Researcher: This site mixes greasy side chains with charged ones, so a binder has to cover nonpolar surface without stranding charges away from water. The target is a tetracyclin repressor-like C-terminal domain-containing protein from a Verrucomicrobiota bacterium, and the binder is a 66-residue minibinder that meets it with two helices.

Target sequence: MDALFSPTIPPLERFDRYFDHVRDRLAELQRECGSILGCPLLSIGSEVSTQDKVVRDTVDRIFDRKIKYFESAIQDAHAQGLIEAPDPQAKAKTLFACYHGTLAQARIQNDLELLRNFKEIAMDVLGAKPAVTALS

Starting binder: GPPTIAERLTRIYLRLNGDRLVRRQIAALGSSLSSSEKRAIRRHVIRALRRYLEGVLRDDDVSEDD

The two are predicted to dock like this:
Amino acid sequence: MDALFSPTIPPLERFDRYFDHVRDRLAELQRECGSILGCPLLSIGSEVSTQDKVVRDTVDRIFDRKIKYFESAIQDAHAQGLIEAPDPQAKAKTLFACYHGTLAQARIQNDLELLRNFKEIAMDVLGAKPAVTALS
Amino acid sequence: GPPTIAERLTRIYLRLNGDRLVRRQIAALGSSLSSSEKRAIRRHVIRALRRYLEGVLRDDDVSEDD
Repeated sequence: MDALFSPTIPPLERFDRYFDHVRDRLAELQRECGSILGCPLLSIGSEVSTQDKVVRDTVDRIFDRKIKYFESAIQDAHAQGLIEAPDPQAKAKTLFACYHGTLAQARIQNDLELLRNFKEIAMDVLGAKPAVTALS
Repeated sequence: GPPTIAERLTRIYLRLNGDRLVRRQIAALGSSLSSSEKRAIRRHVIRALRRYLEGVLRDDDVSEDD
């Protein structure tokens, strides 16, 4: 997370790099085993968190940290006028939920194209402003 | 000693996915596979799953944040 979300990188580019990194890792697994498995931490947490408190607490802590990286990038993008996000924490939680839903769908459908389409969905969720001449 | 949290997560992940993916790969290659070939496919699939999870845990591992 730290390398992908470095403060020296423009805040919306941090998301692009993160989404590409995850897609590339899933594509590598698909080439090796023929399957897209989505987020392994979501899979583990969904299956065992009601039965294993140590795993539940660990997955919760990891997800909370990821949301804070998203929130920090959203706050930076908002401060720079790139998006309108007066509640960066709420926006981060929303984007995180949408992203994990997309990863689950990609797994179910065995289709990496859903992750490329998510970049456009992510920019809409963030309220990113396209070029004025491209808004028609 | 006792397993690390990363080792525990890995065992769970392999339990949830390993056998299913091995069976899927064997079925995709047909019914003519020898026992030796099936064992090789299993080793490849399990190694790929371990590498995948290790990459995710490395990206998200708190212990690197000192």

How should I read the comparisons?

Modeller: All structures and outcomes here are computed, not measured. Each design adds mutations to the running best binder and is compared with it.

Researcher: What does I5H/R8K/R24F do to the starting binder?

Modeller: It is predicted to weaken binding. All three mutations lie in the first helix. H5 trades contact with target T58 for a hydrogen bond to target R61. K8 keeps the positive charge but loses arginine's salt bridge to target D52, and F24 cannot make the old hydrogen bonds to target G34 and S35. The lost polar links may be the cost, though their effects cannot be separated.

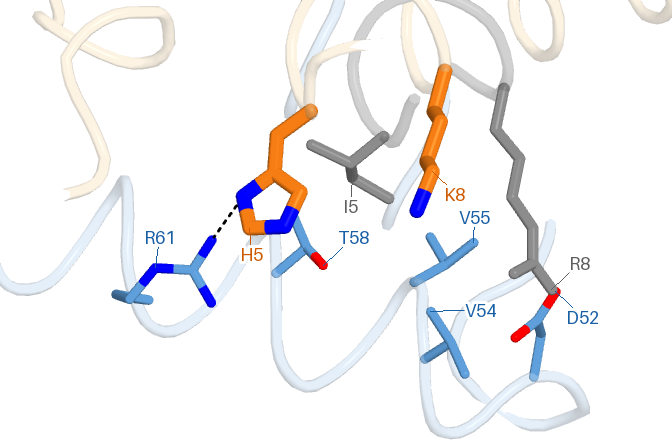
I5H and R8K near target D52, V54, T58 and R61, with old side chains in gray, new ones in orange and target residues in blue. The close-ups each come from a single predicted structure, whose polar contacts are dashed; the description keeps to bonds found in a majority of the models.

Researcher: And R20K/R58P?

Modeller: Computed binding goes down. The mutations relieve close approaches to like charges, target R107 and R25, and P58 rests against target I62 and R65. But neighbouring binder D59 loses its hydrogen bonds to target M1 and H21 and its salt bridge to target R25. Proline lacks a backbone NH, so it may distort this end of the second helix.

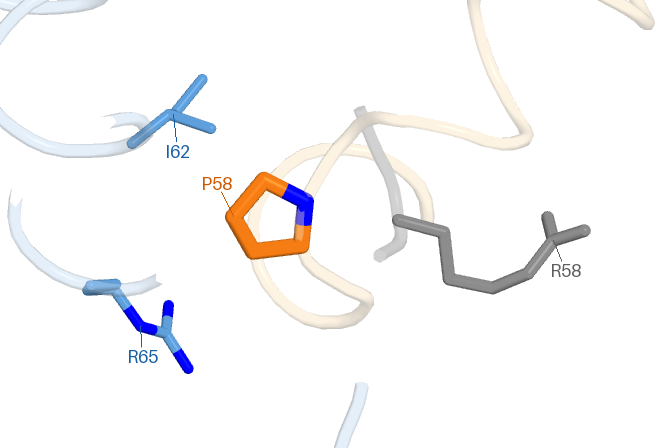
R58P beside target I62 and R65, with the old binder laid onto the new pose.

Researcher: What about L9K/R51I/V56T?

Modeller: Predicted affinity falls sharply. The binder cannot be placed reliably, so only the old contacts offer clues. Binder L9 lies against target I44 and V55, binder R51 pairs with target E32, and binder V56 covers target P40 and L41. Putting polar groups on two greasy patches while removing a salt bridge plausibly mismatches all three places.

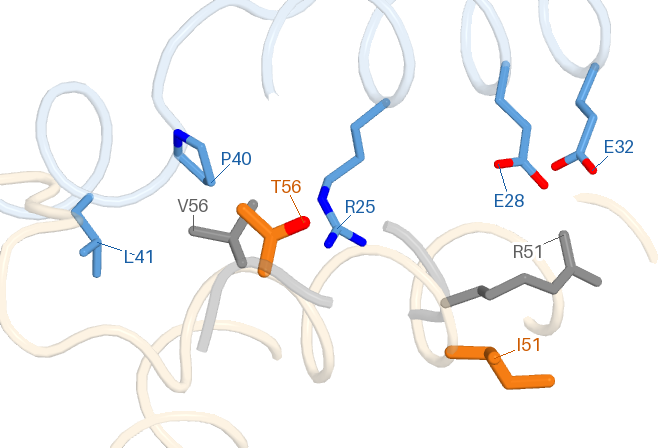
V56T and R51I laid onto the earlier design's pose, near target E32, P40 and L41.

Researcher: How does L9I/L49Y fare?

Modeller: It is expected to hurt badly. I9 keeps target I44 and exchanges V55 for T58. Y49 engages target L29, C33 and L37 and hydrogen-bonds to S35, where leucine only grazes the surface. Binder L16 loses target E47, but the contacts do not explain so large a drop.

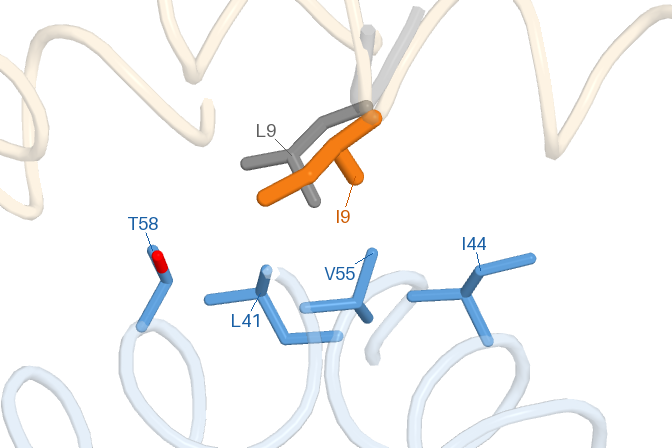
L9I among target L41, I44, V55 and T58.

Researcher: What happens with G30P/Y52F/D60N?

Modeller: Predicted affinity rises, and this becomes the running best. F52 keeps the ring's contacts with target R25, L26, L29 and P40, giving up a hydrogen bond to the backbone of target G38. N60 stays on target I62 without the salt bridge to K66, and loop residue P30 has no lasting contact. Perhaps burying the hydroxyl costs more than its bond repays, or proline stiffens the loop, but the contacts alone do not explain the gain.

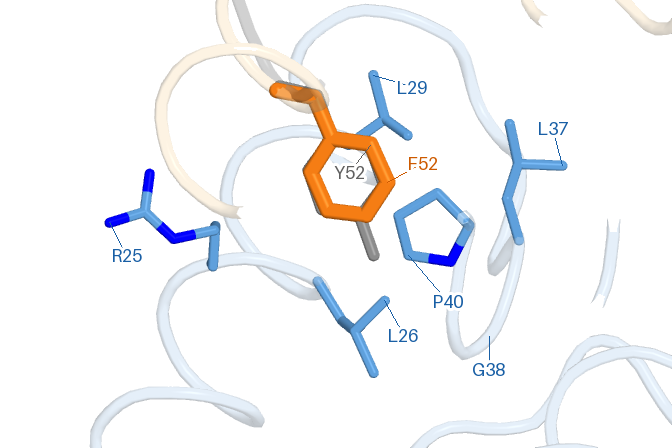
Y52F among target R25, L26, L29, G38 and P40.

Researcher: From there, what does Y13L/L29A/L53F do?

Modeller: It is predicted to be harmful. L13 retains target P40 and I44, F53 extends from target P40 to L41 and I44, and binder position 29 stays off the interface in a loop. Elsewhere, binder N17 and H44 lose hydrogen bonds to target R107 and E32, and binder F52 loses target L26. The local gain may come at the expense of the wider fit.

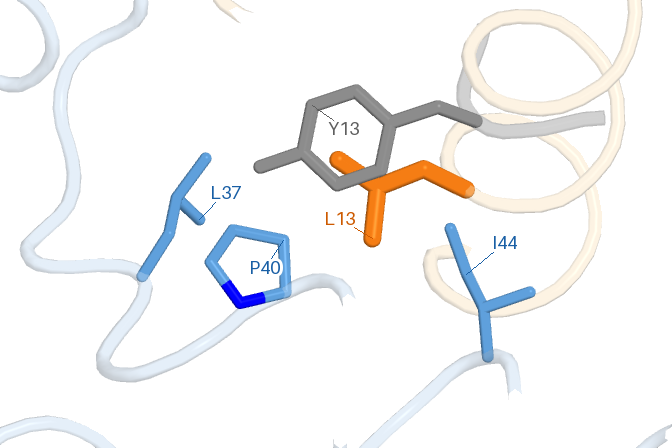
Y13L beside target L37, P40 and I44.

Researcher: And Y13I/H44Y/F52V?

Modeller: Computed binding goes down steeply, leaving no dependable bound arrangement. Valine is probably too short to span target R25, L26, L29 and P40 as the ring does. However, the design also changes the residue over target I44 and replaces the histidine bonded to the backbone of target E32, so the blame may be shared.

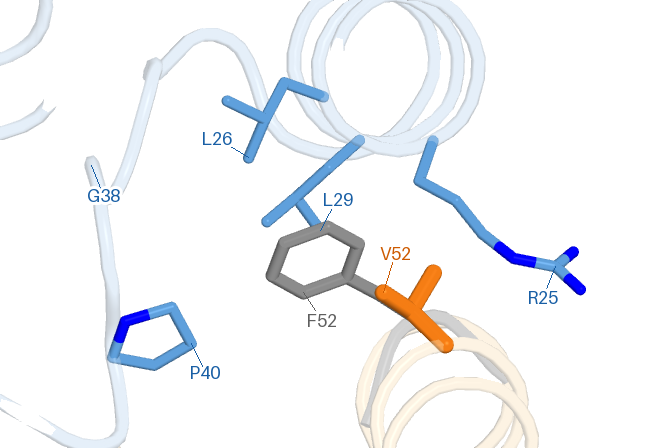
F52V with target R25, L26, L29 and P40.

Researcher: What comes of I5L/L57E/V62Q?

Modeller: It is predicted to weaken binding greatly, and the new contacts are uncertain. In the running best, I5 meets target T58, L57 brushes target L41, and loop residue V62 lies against target I62. Glutamate and glutamine prefer water or polar partners, so they may suit those last two nonpolar neighbours poorly.

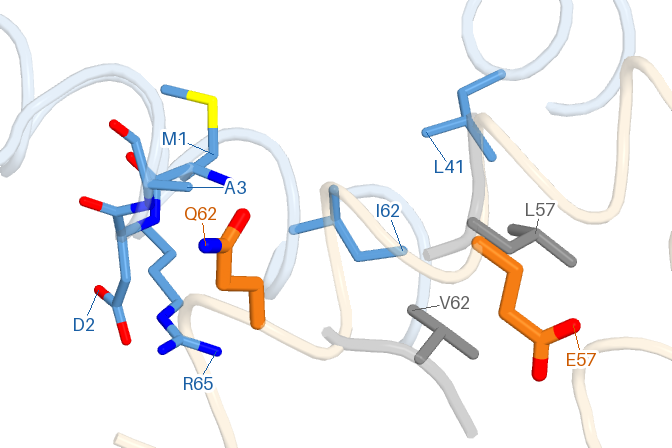
V62Q and L57E laid onto the earlier design's pose, near target L41, I62 and R65.

Researcher: How about R8D/D59Q?

Modeller: Predicted affinity falls. Reversing the charge at binder position 8 removes the salt bridge to target D52. Q59 still hydrogen-bonds to target H21, but loses the salt bridge to target R25 and the backbone bond to target M1. Each helix gives up a charge pair, a likely reason for the decline.

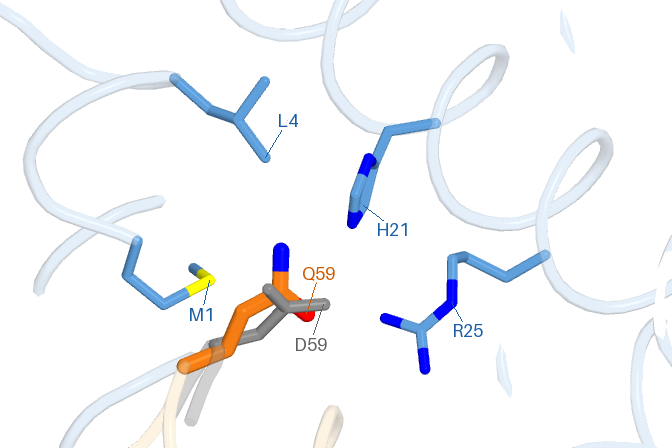
D59Q near target M1, H21 and R25.

Researcher: What does L21V/G55A do?

Modeller: It is expected to help, and both mutations are carried forward. V21 touches target L37 as well as C33, and binder N17 also gains target L37. A55 sets a methyl group against target R25, which glycine hardly reaches, although binder V56 loses target L41. Alanine also favors a helix more than glycine does, so closer fit and a steadier helix could both contribute.

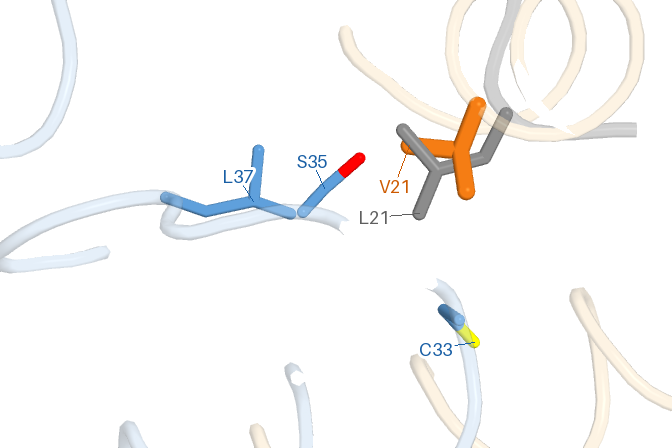
L21V beside target C33, S35 and L37.

Researcher: And V21L/L53F on that background?

Modeller: Computed binding goes down a long way. Restored L21 only skims target C33, S35 and L37, while F53 adds target L41 and I44 to P40. Along the first helix, binder I5, L16 and N17 lose target T58, I44 and L37, respectively. The two larger side chains together may shift how that helix sits.

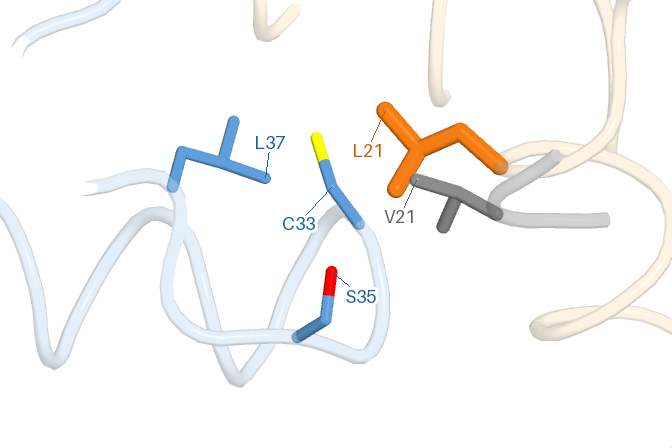
V21L beside target C33, S35 and L37.

Researcher: What about V21G/R24L/F52Y?

Modeller: It is predicted to be very harmful, with no trustworthy placement of the binder. G21 removes the side chain covering target C33 and L37 and may loosen the helix, while L24 replaces the arginine lying against target N110. The starting binder docks with Y52, so the returning hydroxyl is unlikely to be the whole explanation.

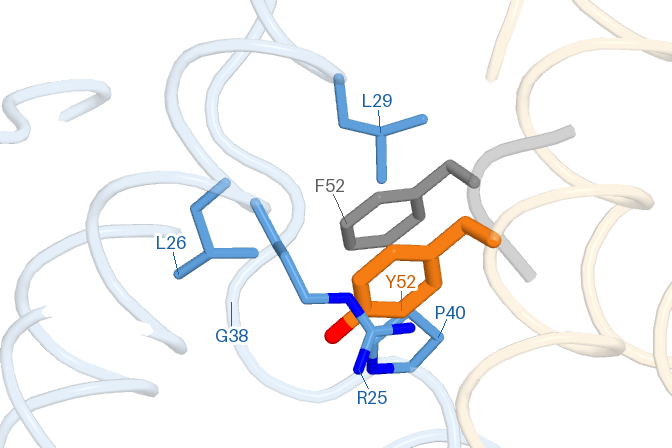
F52Y among target R25, L26, L29, G38 and P40.

Researcher: How does R24V/A48G/F52Q compare?

Modeller: Predicted affinity falls markedly. V24 loses target N110, and G48 loses target E32. Q52 gains a hydrogen bond to target E32, but of the ring's partners it keeps only target L29. A new polar bond seems poor compensation for uncovering so much nonpolar surface.

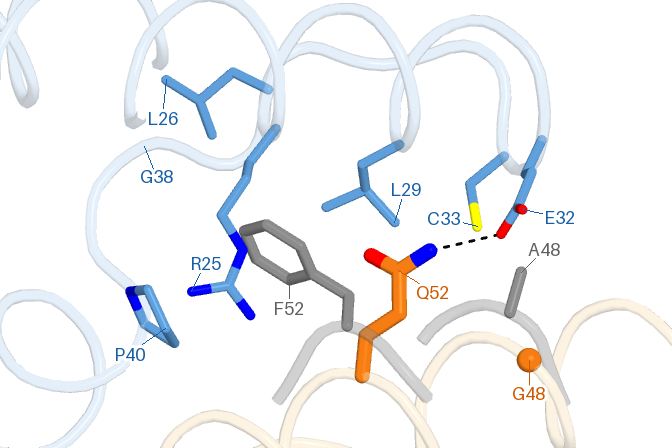
F52Q and A48G near target R25, L29, E32, C33 and P40.

Researcher: And R24Q/D61N?

Modeller: It is predicted to be harmless but brings no clear gain, so the running best stays. Q24 exchanges contact with target N110 for a hydrogen bond to target S35. In the binder's tail, N61 removes a negative charge near target D2, while binder L16 loses target I44. These changes may cancel, or each may matter little.

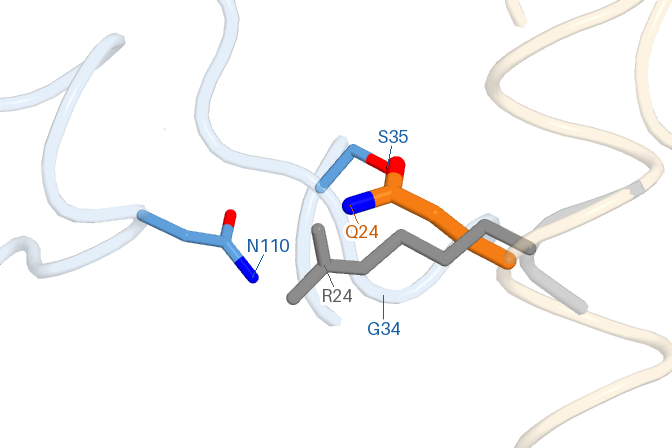
R24Q near target G34, S35 and N110.

Researcher: What is the effect of L9R/R15Y?

Modeller: It is expected to hurt severely, and no convincing complex emerges. Binder R15 only grazes target V48 beforehand, whereas binder L9 sits against target I44 and V55. A charge facing that greasy patch is the likelier problem, echoing L9K, though neither mutation appears alone.

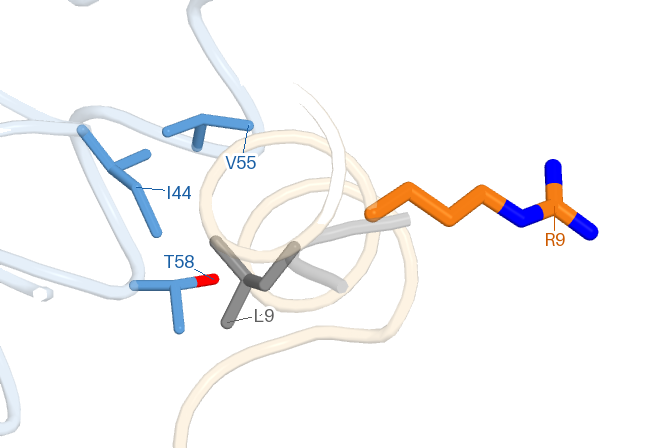
L9R laid onto the earlier design's pose, near target I44, V55 and T58.

Researcher: What about R8G/F52R?

Modeller: It is predicted to weaken binding. G8 loses the salt bridge to target D52. R52 touches only target R25, itself positive, and leaves target L26, L29 and P40. Binder V45 and A55 also lose contacts, while others form with target V54, I44 and L41. That rearrangement apparently cannot replace the ring and the charge pair.

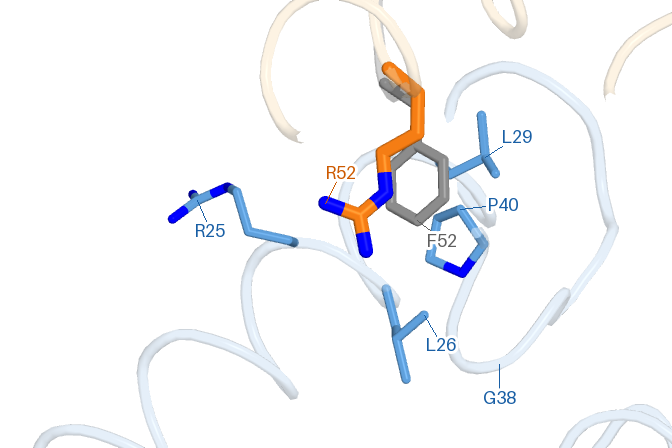
F52R with target R25, L26, L29 and P40.

Researcher: How does R20I/Q25P/A48V fare?

Modeller: Computed binding goes down heavily. I20 removes a like charge near target R107, and V48 reaches target C33 as well as E32. But P25 loses glutamine's contacts with both C33 and E32, and binder H44, V45 and L49 lose their links to target E32, C33 and L29. Proline in one helix and a bulkier, branched residue in the other may unsettle this whole patch.

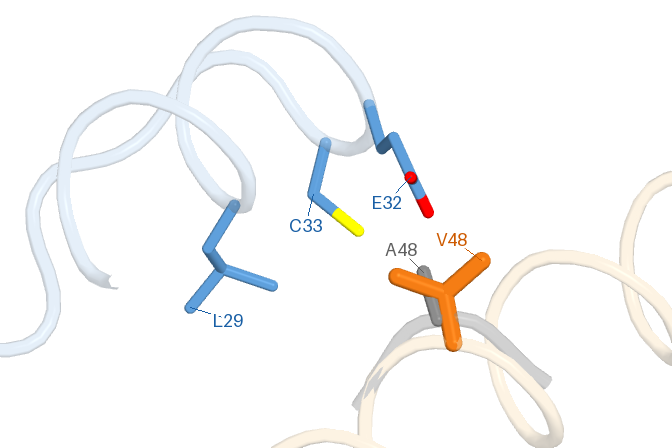
A48V beside target L29, E32 and C33.

Researcher: And A6F/Y13L/L53F?

Modeller: It is predicted to strengthen binding and becomes the running best. L13 keeps target P40 and I44, and F53 adds target L37 to P40. Binder F52 also gains target L37 and binder I12 gains target V55, though binder V21 loses target C33 and binder Q25 loses a hydrogen bond. F6 has no stable target contact.

In the earlier designs containing it, F53 reaches toward target L41 and I44 instead. The smaller L13 and V21 together may let the ring settle differently, but effects from F6, A55 or keeping binder L29 cannot be excluded.

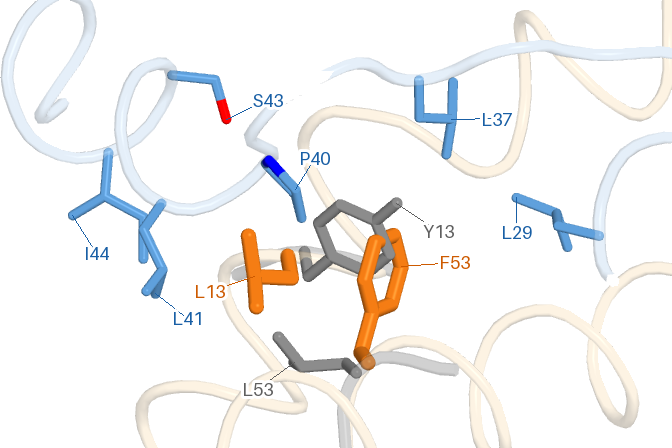
Y13L and L53F among target L29, L37, P40, L41 and I44.

Researcher: Which design is best overall?

Modeller: That one, with predicted affinity far above the start. It carries A6F/Y13L/L21V/G30P/Y52F/L53F/G55A/D60N, and its interface is modelled with confidence.

Final binder: GPPTIFERLTRILLRLNGDRVVRRQIAALPSSLSSSEKRAIRRHVIRALRRFFEAVLRDNDVSEDD

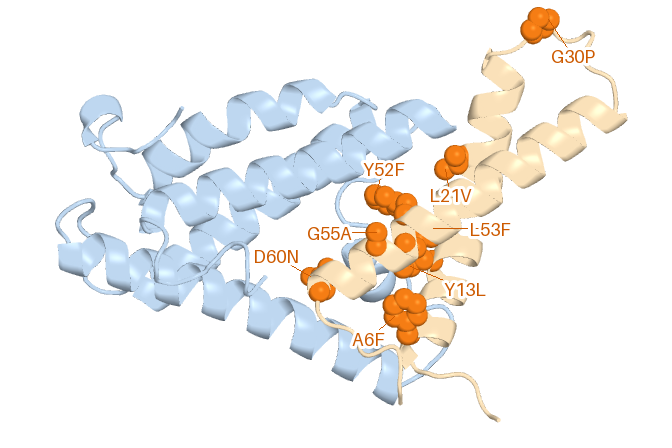
The whole final complex, with the target in pale blue, the binder in pale orange and side chains that differ from the start as orange spheres.

Researcher: So what does this target want from a binder?

Modeller: The predictions favor a nonpolar centre, bearing in mind that every mutation comes in a group. Aromatic F52 covers target R25, L26, L29, L37 and P40, supported by binder L13, L16 and V56 over target P40, L41 and I44. Compact side chains suit binder positions 21, 48 and 55, and F53 is favored only in the design that also has F6, L13 and V21.

Around that centre, they favor complementary charges: binder R8 with target D52, binder R51 with target E32, and binder D59 with target R25. Binder N17 and H44 add hydrogen bonds to target R107 and the backbone of target E32.

They argue against small or polar replacements for the ring at binder position 52, positive charge at 9, polar groups at 56, 57 and 62, and new prolines or glycines within the helices. Leucine remains the safest choice at 9, although it is not among the final contacts. Above all, they favor keeping both helices seated over adding contacts at any one position.